# Substitution notes for a minibinder against a DUF192 domain-containing protein

The target is a DUF192 domain-containing protein from Aeromicrobium; the sequence shown may be one domain of it.

Target sequence: MTRLIVDGRDVAPVEIADTARSRRRGLLGRDGIDGALWLRPCRHVHGLRMRFDLDIAHVTRSGHVIAVDVLRRNRLGSFQRGTASIIEAERGAFEQWGLVAGSHVAAEPAS

Starting binder, 75 residues, the first baseline: MEKPEDKESRLKAAVYLYMKRKARKNGYSEEEAEEAAQETAEEATSEDGKEAIKEAKEDEPELKEIMEEFGVELN

Co-folded model of the target and the binder:
């Protein structure tokens, strides 16, 4: 299982959505997620028809987190200059992981 | 821009316009803004999407204004 690394710390499993189908689907139809979904490339998401609230991170091409936000279900997402990919998780997960604006993130295979 | 005749088409146009403006204001290219606007507008007109937009517009005053200009009312 691929792992989400935040500032060098292994914090959670991460699913990579790097096909058009997986990015379009996102977390639609799910009641939650263990860890995070990392959509790449991806510059925008919305919460229409989602079943739960999300933490969203806007990430540059180099893995720098430029903004974090809460995307409530049935709300429109934000646009952030510089976004190359987006990480989604259950609302509250980023706080537990210490994922904030200014963090560096990576996806690494489990050791 | 001409307003579409039926209510669903007017809703789609309003959401499209708002999202495209918002994306372009944040430095997204015309093509990127078009993609985001199209995707969101399509979802907004789906069966459950209209109820979602009714909720979303209360936190999006610019969208609400555009919807009013387009004559779109969601109860």
């Amino acid at each position: 299982m691929t792992r989400l690394i935040v500032d060098g710390r292994d914090v959670a499993p991460v699913e990579i959505a790097d096909t058009a189908r997986s990015r379009r689907r996102g977390l639609l139809g799910r009641d939650g997620i263990d860890g995070a979904l990392w959509l790449r490339p991806c510059r925008h998401v919305h919460g229409l028809r989602m079943r739960f609230d999300l933490d969203i991170a806007h990430v540059t091409r180099s893995g720098h987190v430029i903004a974090v936000d809460v995307l409530r279900r049935n709300r429109l997402g934000s646009f952030q200059r510089g976004t190359a990919s987006i990480i989604e998780a259950e609302r509250g997960a980023f706080e537990q992981w210490g994922l904030v604006a200014g963090s560096h993130v990576a996806a690494e295979p489990a050791s | 821009m001409e307003k579409p005749e039926d209510k669903e088409s007017r809703l789609k146009a309003a959401v499209y316009l708002y999202m495209k403006r918002k994306a372009r204001k944040n430095g997204y290219s015309e093509e990127e803004a078009e993609e985001a606007a199209q995707e969101t507008a399509e979802e907004a007109t789906s069966e459950d999407g209209k109820e979602a937009i009714k909720e979303a517009k209360e936190d999006e005053p610019e969208l609400k204004e555009i919807m009013e200009e387009f004559g779109v009312e969601l109860n």

Every structure and outcome below is computed, and no affinity has been measured.

## S46D

The loop substitution S46D in the binder is predicted to weaken binding to the target markedly. S46 lies between helices 2 and 3, where in the baseline it only just reaches the target's R49. The model settles on no reliable pose for D46, so its new contacts cannot be read. An acidic side chain near an arginine would ordinarily seem favorable, so the contacts leave this result unexplained. The baseline keeps S46.

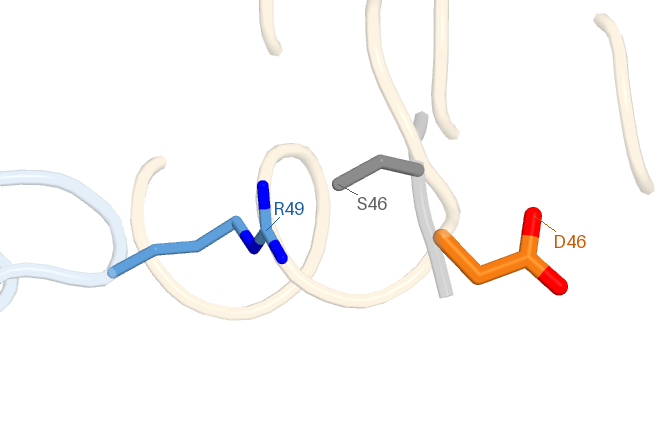
S46D, laid onto the pose of the earlier design, near target residue R49, with the old side chain in gray, the new one in orange and the target in blue. Throughout, dashed lines are the polar contacts of just the one model drawn; some don't hold up in repeat predictions, and the text doesn't count them.

## Y28W

Taken alone, the Y28W variant may well bind the target less tightly than the baseline. Y28 sits in the loop between helices 1 and 2. Its side chain hydrogen-bonds to the backbone of the target's R43 and Q80, and its ring packs against R43 and F79. With tryptophan the predicted pose is too uncertain to say which of these contacts survive. The greater bulk of tryptophan may be what this site fails to accommodate. Y28 stays in the baseline.

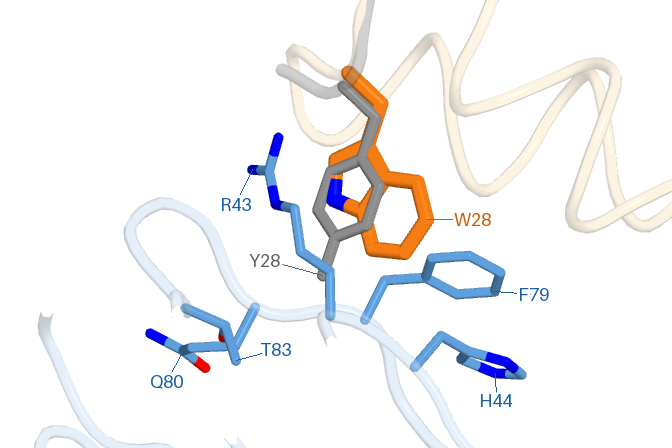
Y28W beside target residues R43, H44, F79, Q80 and T83.

## L63Y

Carrying L63Y, the binder is predicted to be impaired in binding relative to the baseline. L63 belongs to helix 4, at the margin of the interface, and makes only slight contact with the target's L76. The model offers no dependable placement for Y63. Tyrosine is larger and more polar than leucine, which may suit this position poorly, but so slight a starting contact does not by itself account for the loss. L63 is retained.

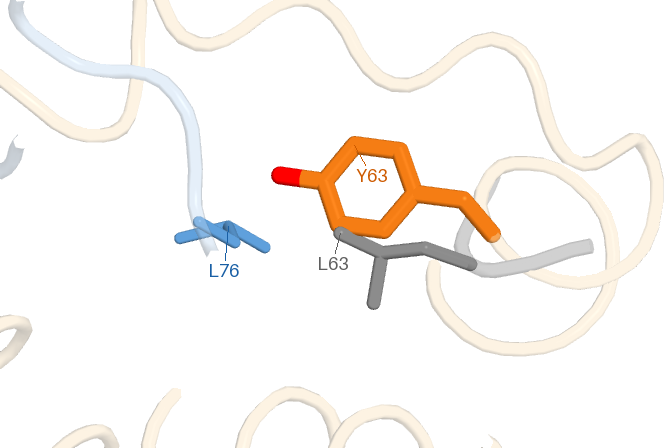
L63Y near target residue L76.

## Y28F

The loop substitution Y28F in the binder is predicted to leave binding to the target about as it is. Phenylalanine lacks the tyrosine hydroxyl, and the hydrogen bonds to the backbone of the target's R43 and Q80 disappear with it. The ring still packs on R43 and F79. The inference is that aromatic packing matters more here than the hydrogen bonds. With no predicted gain, the baseline continues to carry Y28.

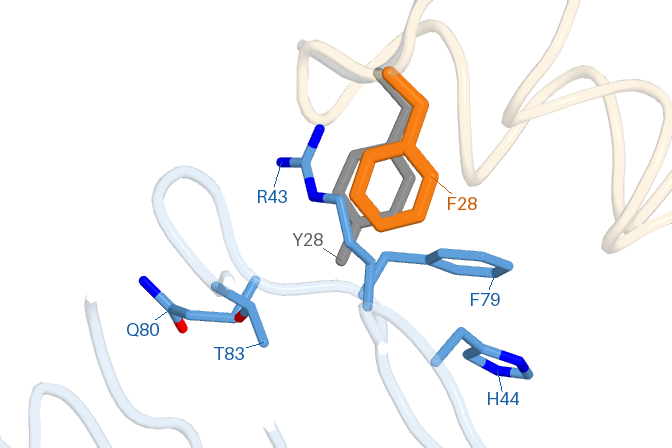
Y28F beside target residues R43, H44, F79, Q80 and T83.

## M19N/A23W

Taken together, the substitutions in the M19N/A23W variant may well make it bind the target far less tightly than the baseline. Both positions are on helix 1. M19 packs against the target's H44 and F79, and A23 against F79. Neither new side chain has a trustworthy modelled position. The pair swaps a hydrophobic side chain for a polar one and a small one for a very large one; either change could plausibly disturb packing around F79, and this variant cannot separate them. Both original residues remain.

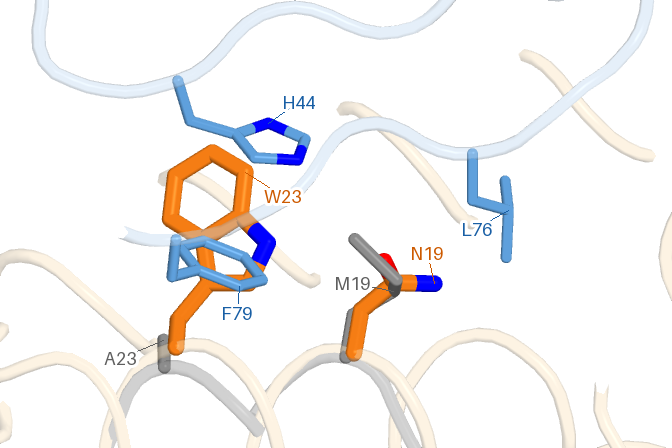
M19N and A23W, laid onto the pose of the earlier design, near target residues H44, L76 and F79.

## N26S

Carrying N26S, the binder is predicted to be improved in binding relative to the baseline. N26 lies at the end of helix 1 and packs on the target's F79. S26 keeps that contact, while the binder's neighboring Y28 gains packing on the target's Q80. Serine is smaller than asparagine, which may let the surrounding side chains settle more closely against the target. N26S is carried forward, and the design containing it becomes the baseline.

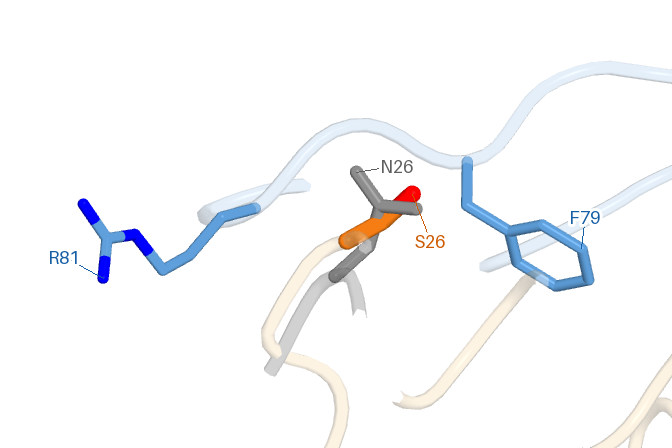
N26S near target residues F79 and R81.

## A36N

The helix 2 substitution A36N in the binder is predicted to weaken binding to the target. In the baseline, A36 packs against the target's H44 and F79. N36 preserves both contacts and adds a hydrogen bond to H44, so the variant looks richer in contacts yet fares worse. A likely reason is that a polar amide is poorly suited to a position facing the aromatic ring of F79. The baseline keeps A36.

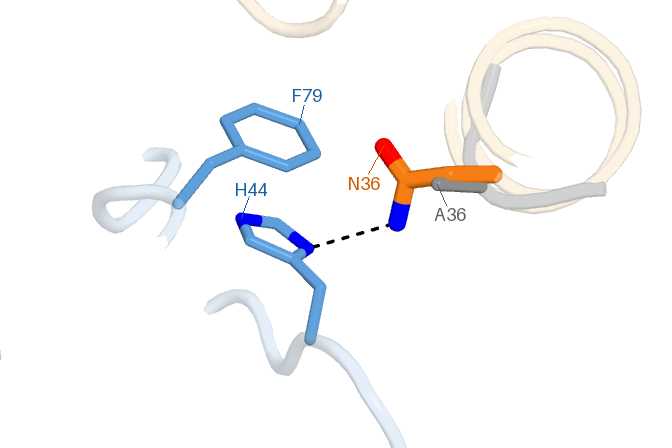
A36N beside target residues H44 and F79.

## G49N

On its own, the G49N variant may well bind the target much less tightly than the baseline. G49 is in helix 3 and makes only passing contact with the target's R49. N49 packs on R49 properly, but other binder residues lose ground: A36 no longer packs on H44, D48 no longer packs on R49, and A52 no longer packs on L48. The added bulk may push neighboring parts of the binder out of place, costing more than the new contact returns. G49 is retained.

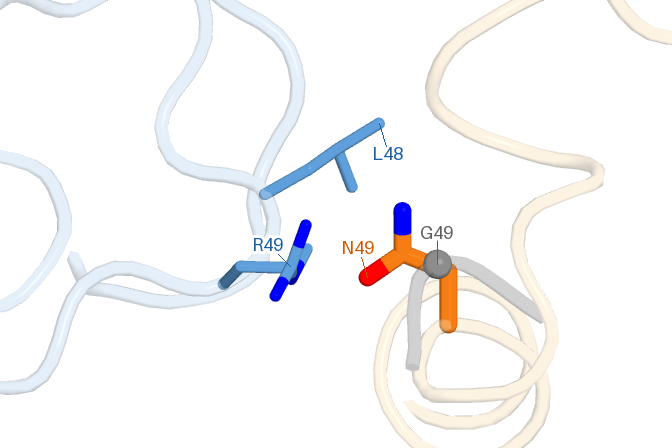
G49N near target residues L48 and R49.

## E32D

Carrying E32D, the binder is predicted to be improved in binding relative to the baseline. Position 32, in helix 2, faces the target's R43. In the current baseline E32 packs on R43 without a salt bridge, whereas D32 both packs on it and forms one. Aspartate has the same charge on a shorter side chain, which may suit the space beside R43. Some caution is due, because E32 does form this salt bridge in the model of the starting design. E32D joins N26S in the new baseline.

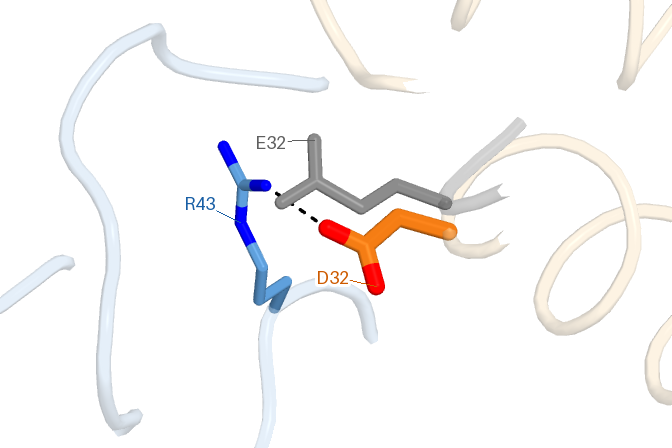
E32D beside target residue R43.

## E43H/E60I

The paired substitutions E43H/E60I in the binder are predicted to weaken binding to the target severely. E43, in helix 2, packs on the target's H46, L48 and R49 and forms a salt bridge with R49. H43 keeps the contacts with H46 and L48 but loses R49 altogether. E60, in the loop after helix 3, packs on L76, as does I60. Elsewhere, E55 loses its packing on N74 and D59 its packing on R75. Loss of the negative charge opposite R49 is a plausible cause, though the pair does not isolate it. Neither substitution is kept.

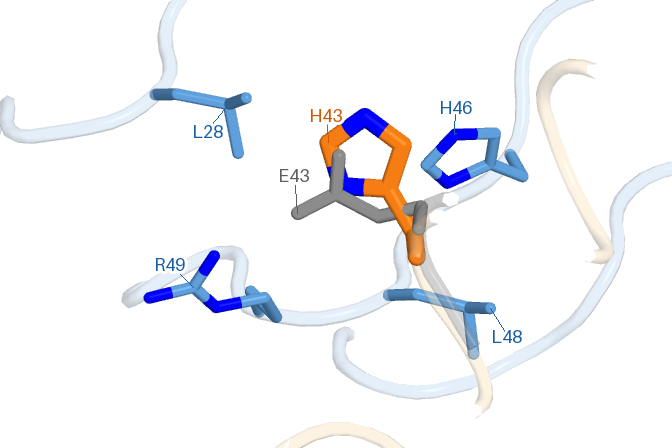
E43H near target residues L28, H46, L48 and R49.

## D32Y/L63I

In combination, the substitutions of the D32Y/L63I variant may well leave it binding the target far less tightly than the baseline. D32, in helix 2, packs on the target's R43 and forms a salt bridge with it; L63, in helix 4, only grazes L76. No pose of the variant is dependable enough to show what replaces these contacts. Tyrosine cannot supply aspartate's negative charge opposite R43, which may contribute, but the effect of L63I is not separated. The baseline retains D32 and L63.

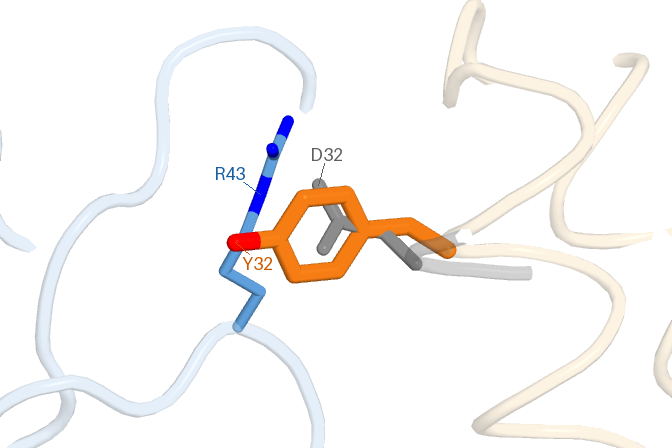
D32Y near target residue R43.

## M19L

Carrying M19L, the binder is predicted to be impaired in binding relative to the baseline. M19, on helix 1, packs against the target's L76 and F79, and L19 does the same. Elsewhere, A56 gains packing on R75 while E60 loses its packing on L76. Both side chains are hydrophobic, and these modest exchanges do not explain the poorer outcome. A difference in shape between methionine and leucine is possible but not demonstrated. M19 stays.

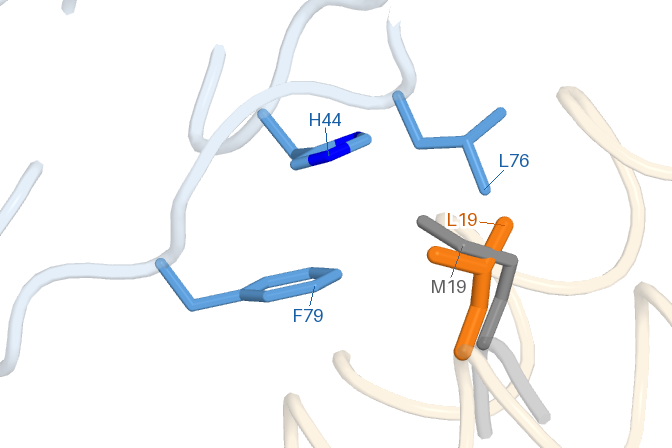
M19L beside target residues H44, L76 and F79.

## I53Q

The helix 3 substitution I53Q in the binder is predicted to weaken binding to the target strongly. I53 packs against the target's L48, a contact between two hydrophobic side chains. The model gives Q53 no position that can be relied on. Placing a polar amide where isoleucine meets leucine probably sacrifices favorable hydrophobic packing. The baseline keeps I53.

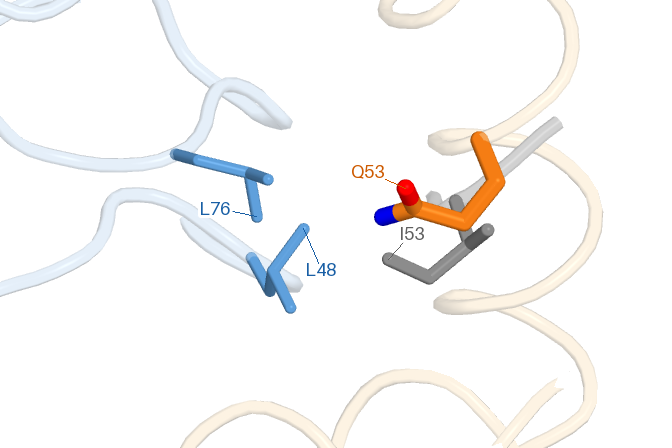
I53Q near target residues L48 and L76.

## G27Y

By itself, the G27Y variant may well bind the target less tightly than the baseline. G27 is in the loop following helix 1 and hardly meets the target's R81. Y27 packs on R81, M19 gains packing on H44, and S26 gains a hydrogen bond to the backbone of F79. The one recorded loss is E60's packing on L76. On contacts alone this variant might be expected to do well, so they do not explain its result. G27 remains in the baseline.

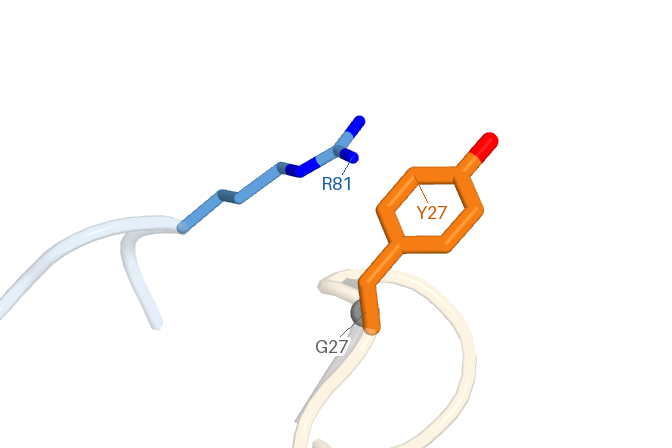
G27Y beside target residue R81.

## K12F/A36I

Carrying K12F/A36I, the binder is predicted to be improved in binding relative to the baseline. K12, on helix 1, has no steady contact with the target, and neither does F12. On helix 2, A36 packs on the target's H44 and F79, and I36 keeps both contacts. Elsewhere, D48 gains a salt bridge with R49 and I53 gains packing on L76. A larger hydrophobic side chain facing F79 is a reasonable explanation, but the two substitutions arrive together and their shares cannot be divided. Both are carried forward in the new baseline, alongside N26S and E32D.

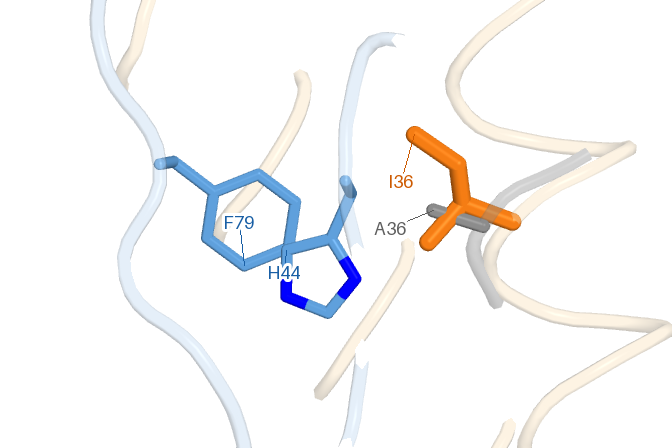
A36I near target residues H44 and F79.

## M19R

The helix 1 substitution M19R in the binder is predicted to weaken binding to the target. In the current baseline M19 packs on the target's F79. R19 retains that contact, adds packing on L76 and forms a hydrogen bond to the backbone of G77. The additional contacts do not translate into a better prediction. Placing a positive charge against the hydrophobic surface of F79 and L76 may carry a cost that they fail to repay. M19 is retained.

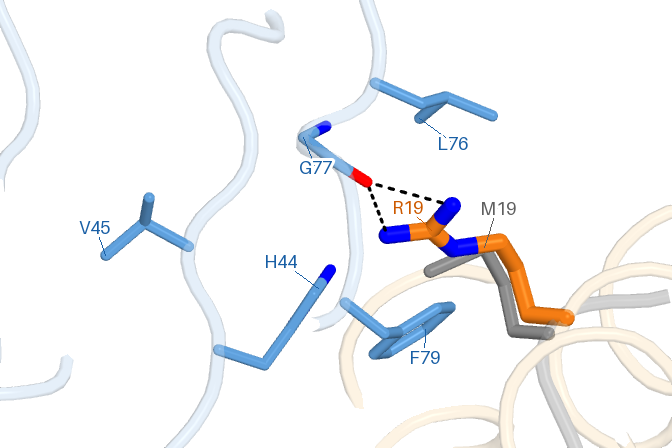
M19R near target residues H44, V45, L76, G77 and F79.

## Y28E

Taken alone, the Y28E variant may well bind the target less tightly than the baseline. Y28 here packs on the target's R43, F79 and Q80, and its side chain hydrogen-bonds to the backbone of R43 and Q80. E28 still packs on R43 and forms a salt bridge with it, but the contacts with F79 and Q80 are gone. The new charge pairing apparently does not make up for the missing aromatic ring. The baseline keeps Y28.

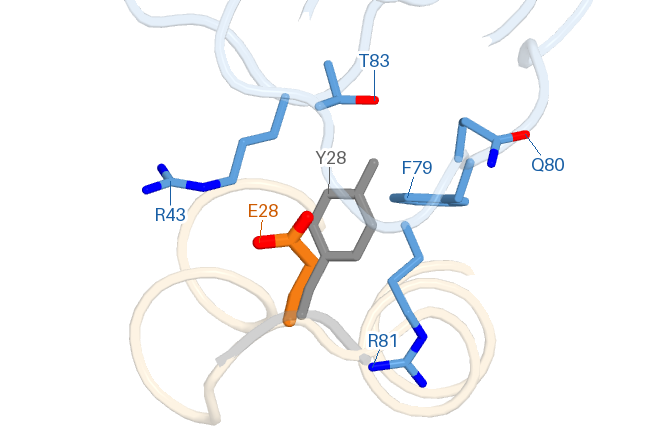
Y28E beside target residues R43, F79, Q80, R81 and T83.

## S29N

Carrying S29N, the binder is predicted to be essentially unchanged in binding relative to the baseline. S29, in the loop before helix 2, makes only marginal contact with the target's R43, and N29 does no more. I53 loses its packing on L76 in this model, without an appreciable effect on the outcome. Exchanging one small polar residue for another at the interface edge may simply matter little. S29 stays in the baseline.

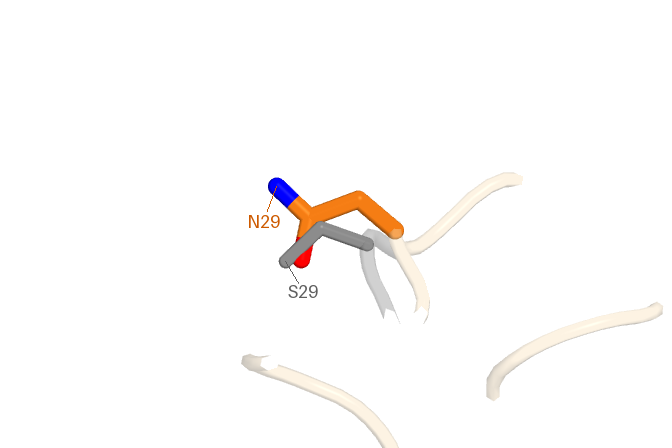
S29N, with no target residue close enough to be drawn.

## E39Q

The helix 2 substitution E39Q in the binder is predicted to leave binding to the target about as it is. E39 just touches the target's R24, and Q39 makes no steady contact at all. Glutamine removes a negative charge that could in principle favor an arginine, but the original contact is probably too slight for this to count. E39 is retained.

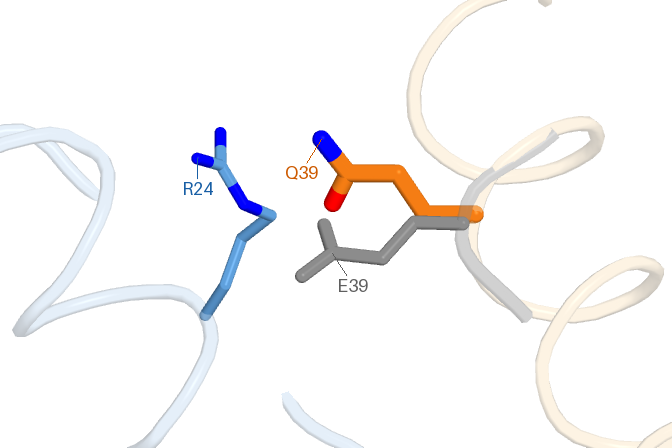
E39Q near target residue R24.

## Final design

The best design overall carries K12F, N26S, E32D and A36I. It is predicted to bind far better than the starting binder, with a confidently modelled interface.

Final binder sequence: MEKPEDKESRLFAAVYLYMKRKARKSGYSEEDAEEIAQETAEEATSEDGKEAIKEAKEDEPELKEIMEEFGVELN

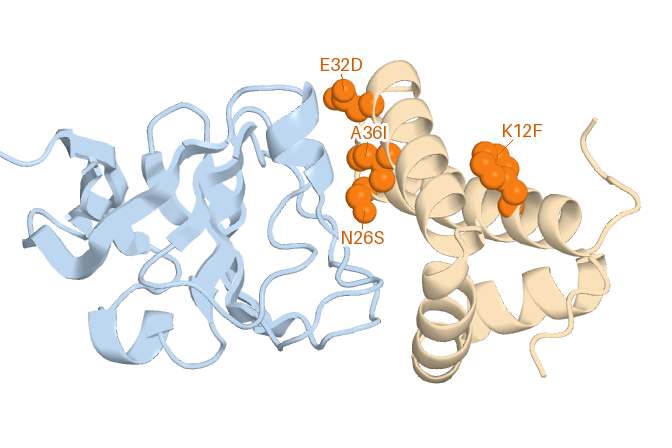
The whole final complex, with the target in pale blue, the binder in pale orange and the side chains that differ from the start as orange spheres.

## What this target wants from a binder

The predictions favor a hydrophobic face on helices 1 and 2 against the target's F79, H44 and L76. M19 serves best there among the residues tried: leucine and arginine both fare worse, and asparagine fails in a pair that also changes A23. At position 36, isoleucine is preferred, though its benefit is shared with K12F, and asparagine is disfavored despite its added hydrogen bond. A small residue suits position 26, where serine improves on asparagine.

Position 28 calls for an aromatic ring of moderate size. Tyrosine and phenylalanine are predicted to perform alike, while tryptophan and glutamate do worse. Nearby, position 32 should carry a negative charge for the target's R43, with aspartate preferred to glutamate; tyrosine fails there, but only in company with L63I.

Farther along, the target's R49 appears to want acidic partners. E43 and D48 both form salt bridges with it in the final model, although the evidence from E43H is clouded by E60I. More negative charge is not automatically better, since S46D is strongly disfavored nearby. I53 should remain hydrophobic to meet L48 and L76. E55 and D59 form salt bridges with the target's arginines R72 and R75 in the final model, but no substitution tests them.

What to avoid is bulk at G27 and G49, and polar or charged replacements on the hydrophobic face. L63 is best left alone, since tyrosine is disfavored there and isoleucine has not been tested separately. Positions 29 and 39, at the edge, appear tolerant of the single changes tried. Above all, an added contact is not a reliable sign of improvement: A36N, G49N, G27Y and M19R each gain one and are still predicted to bind less well.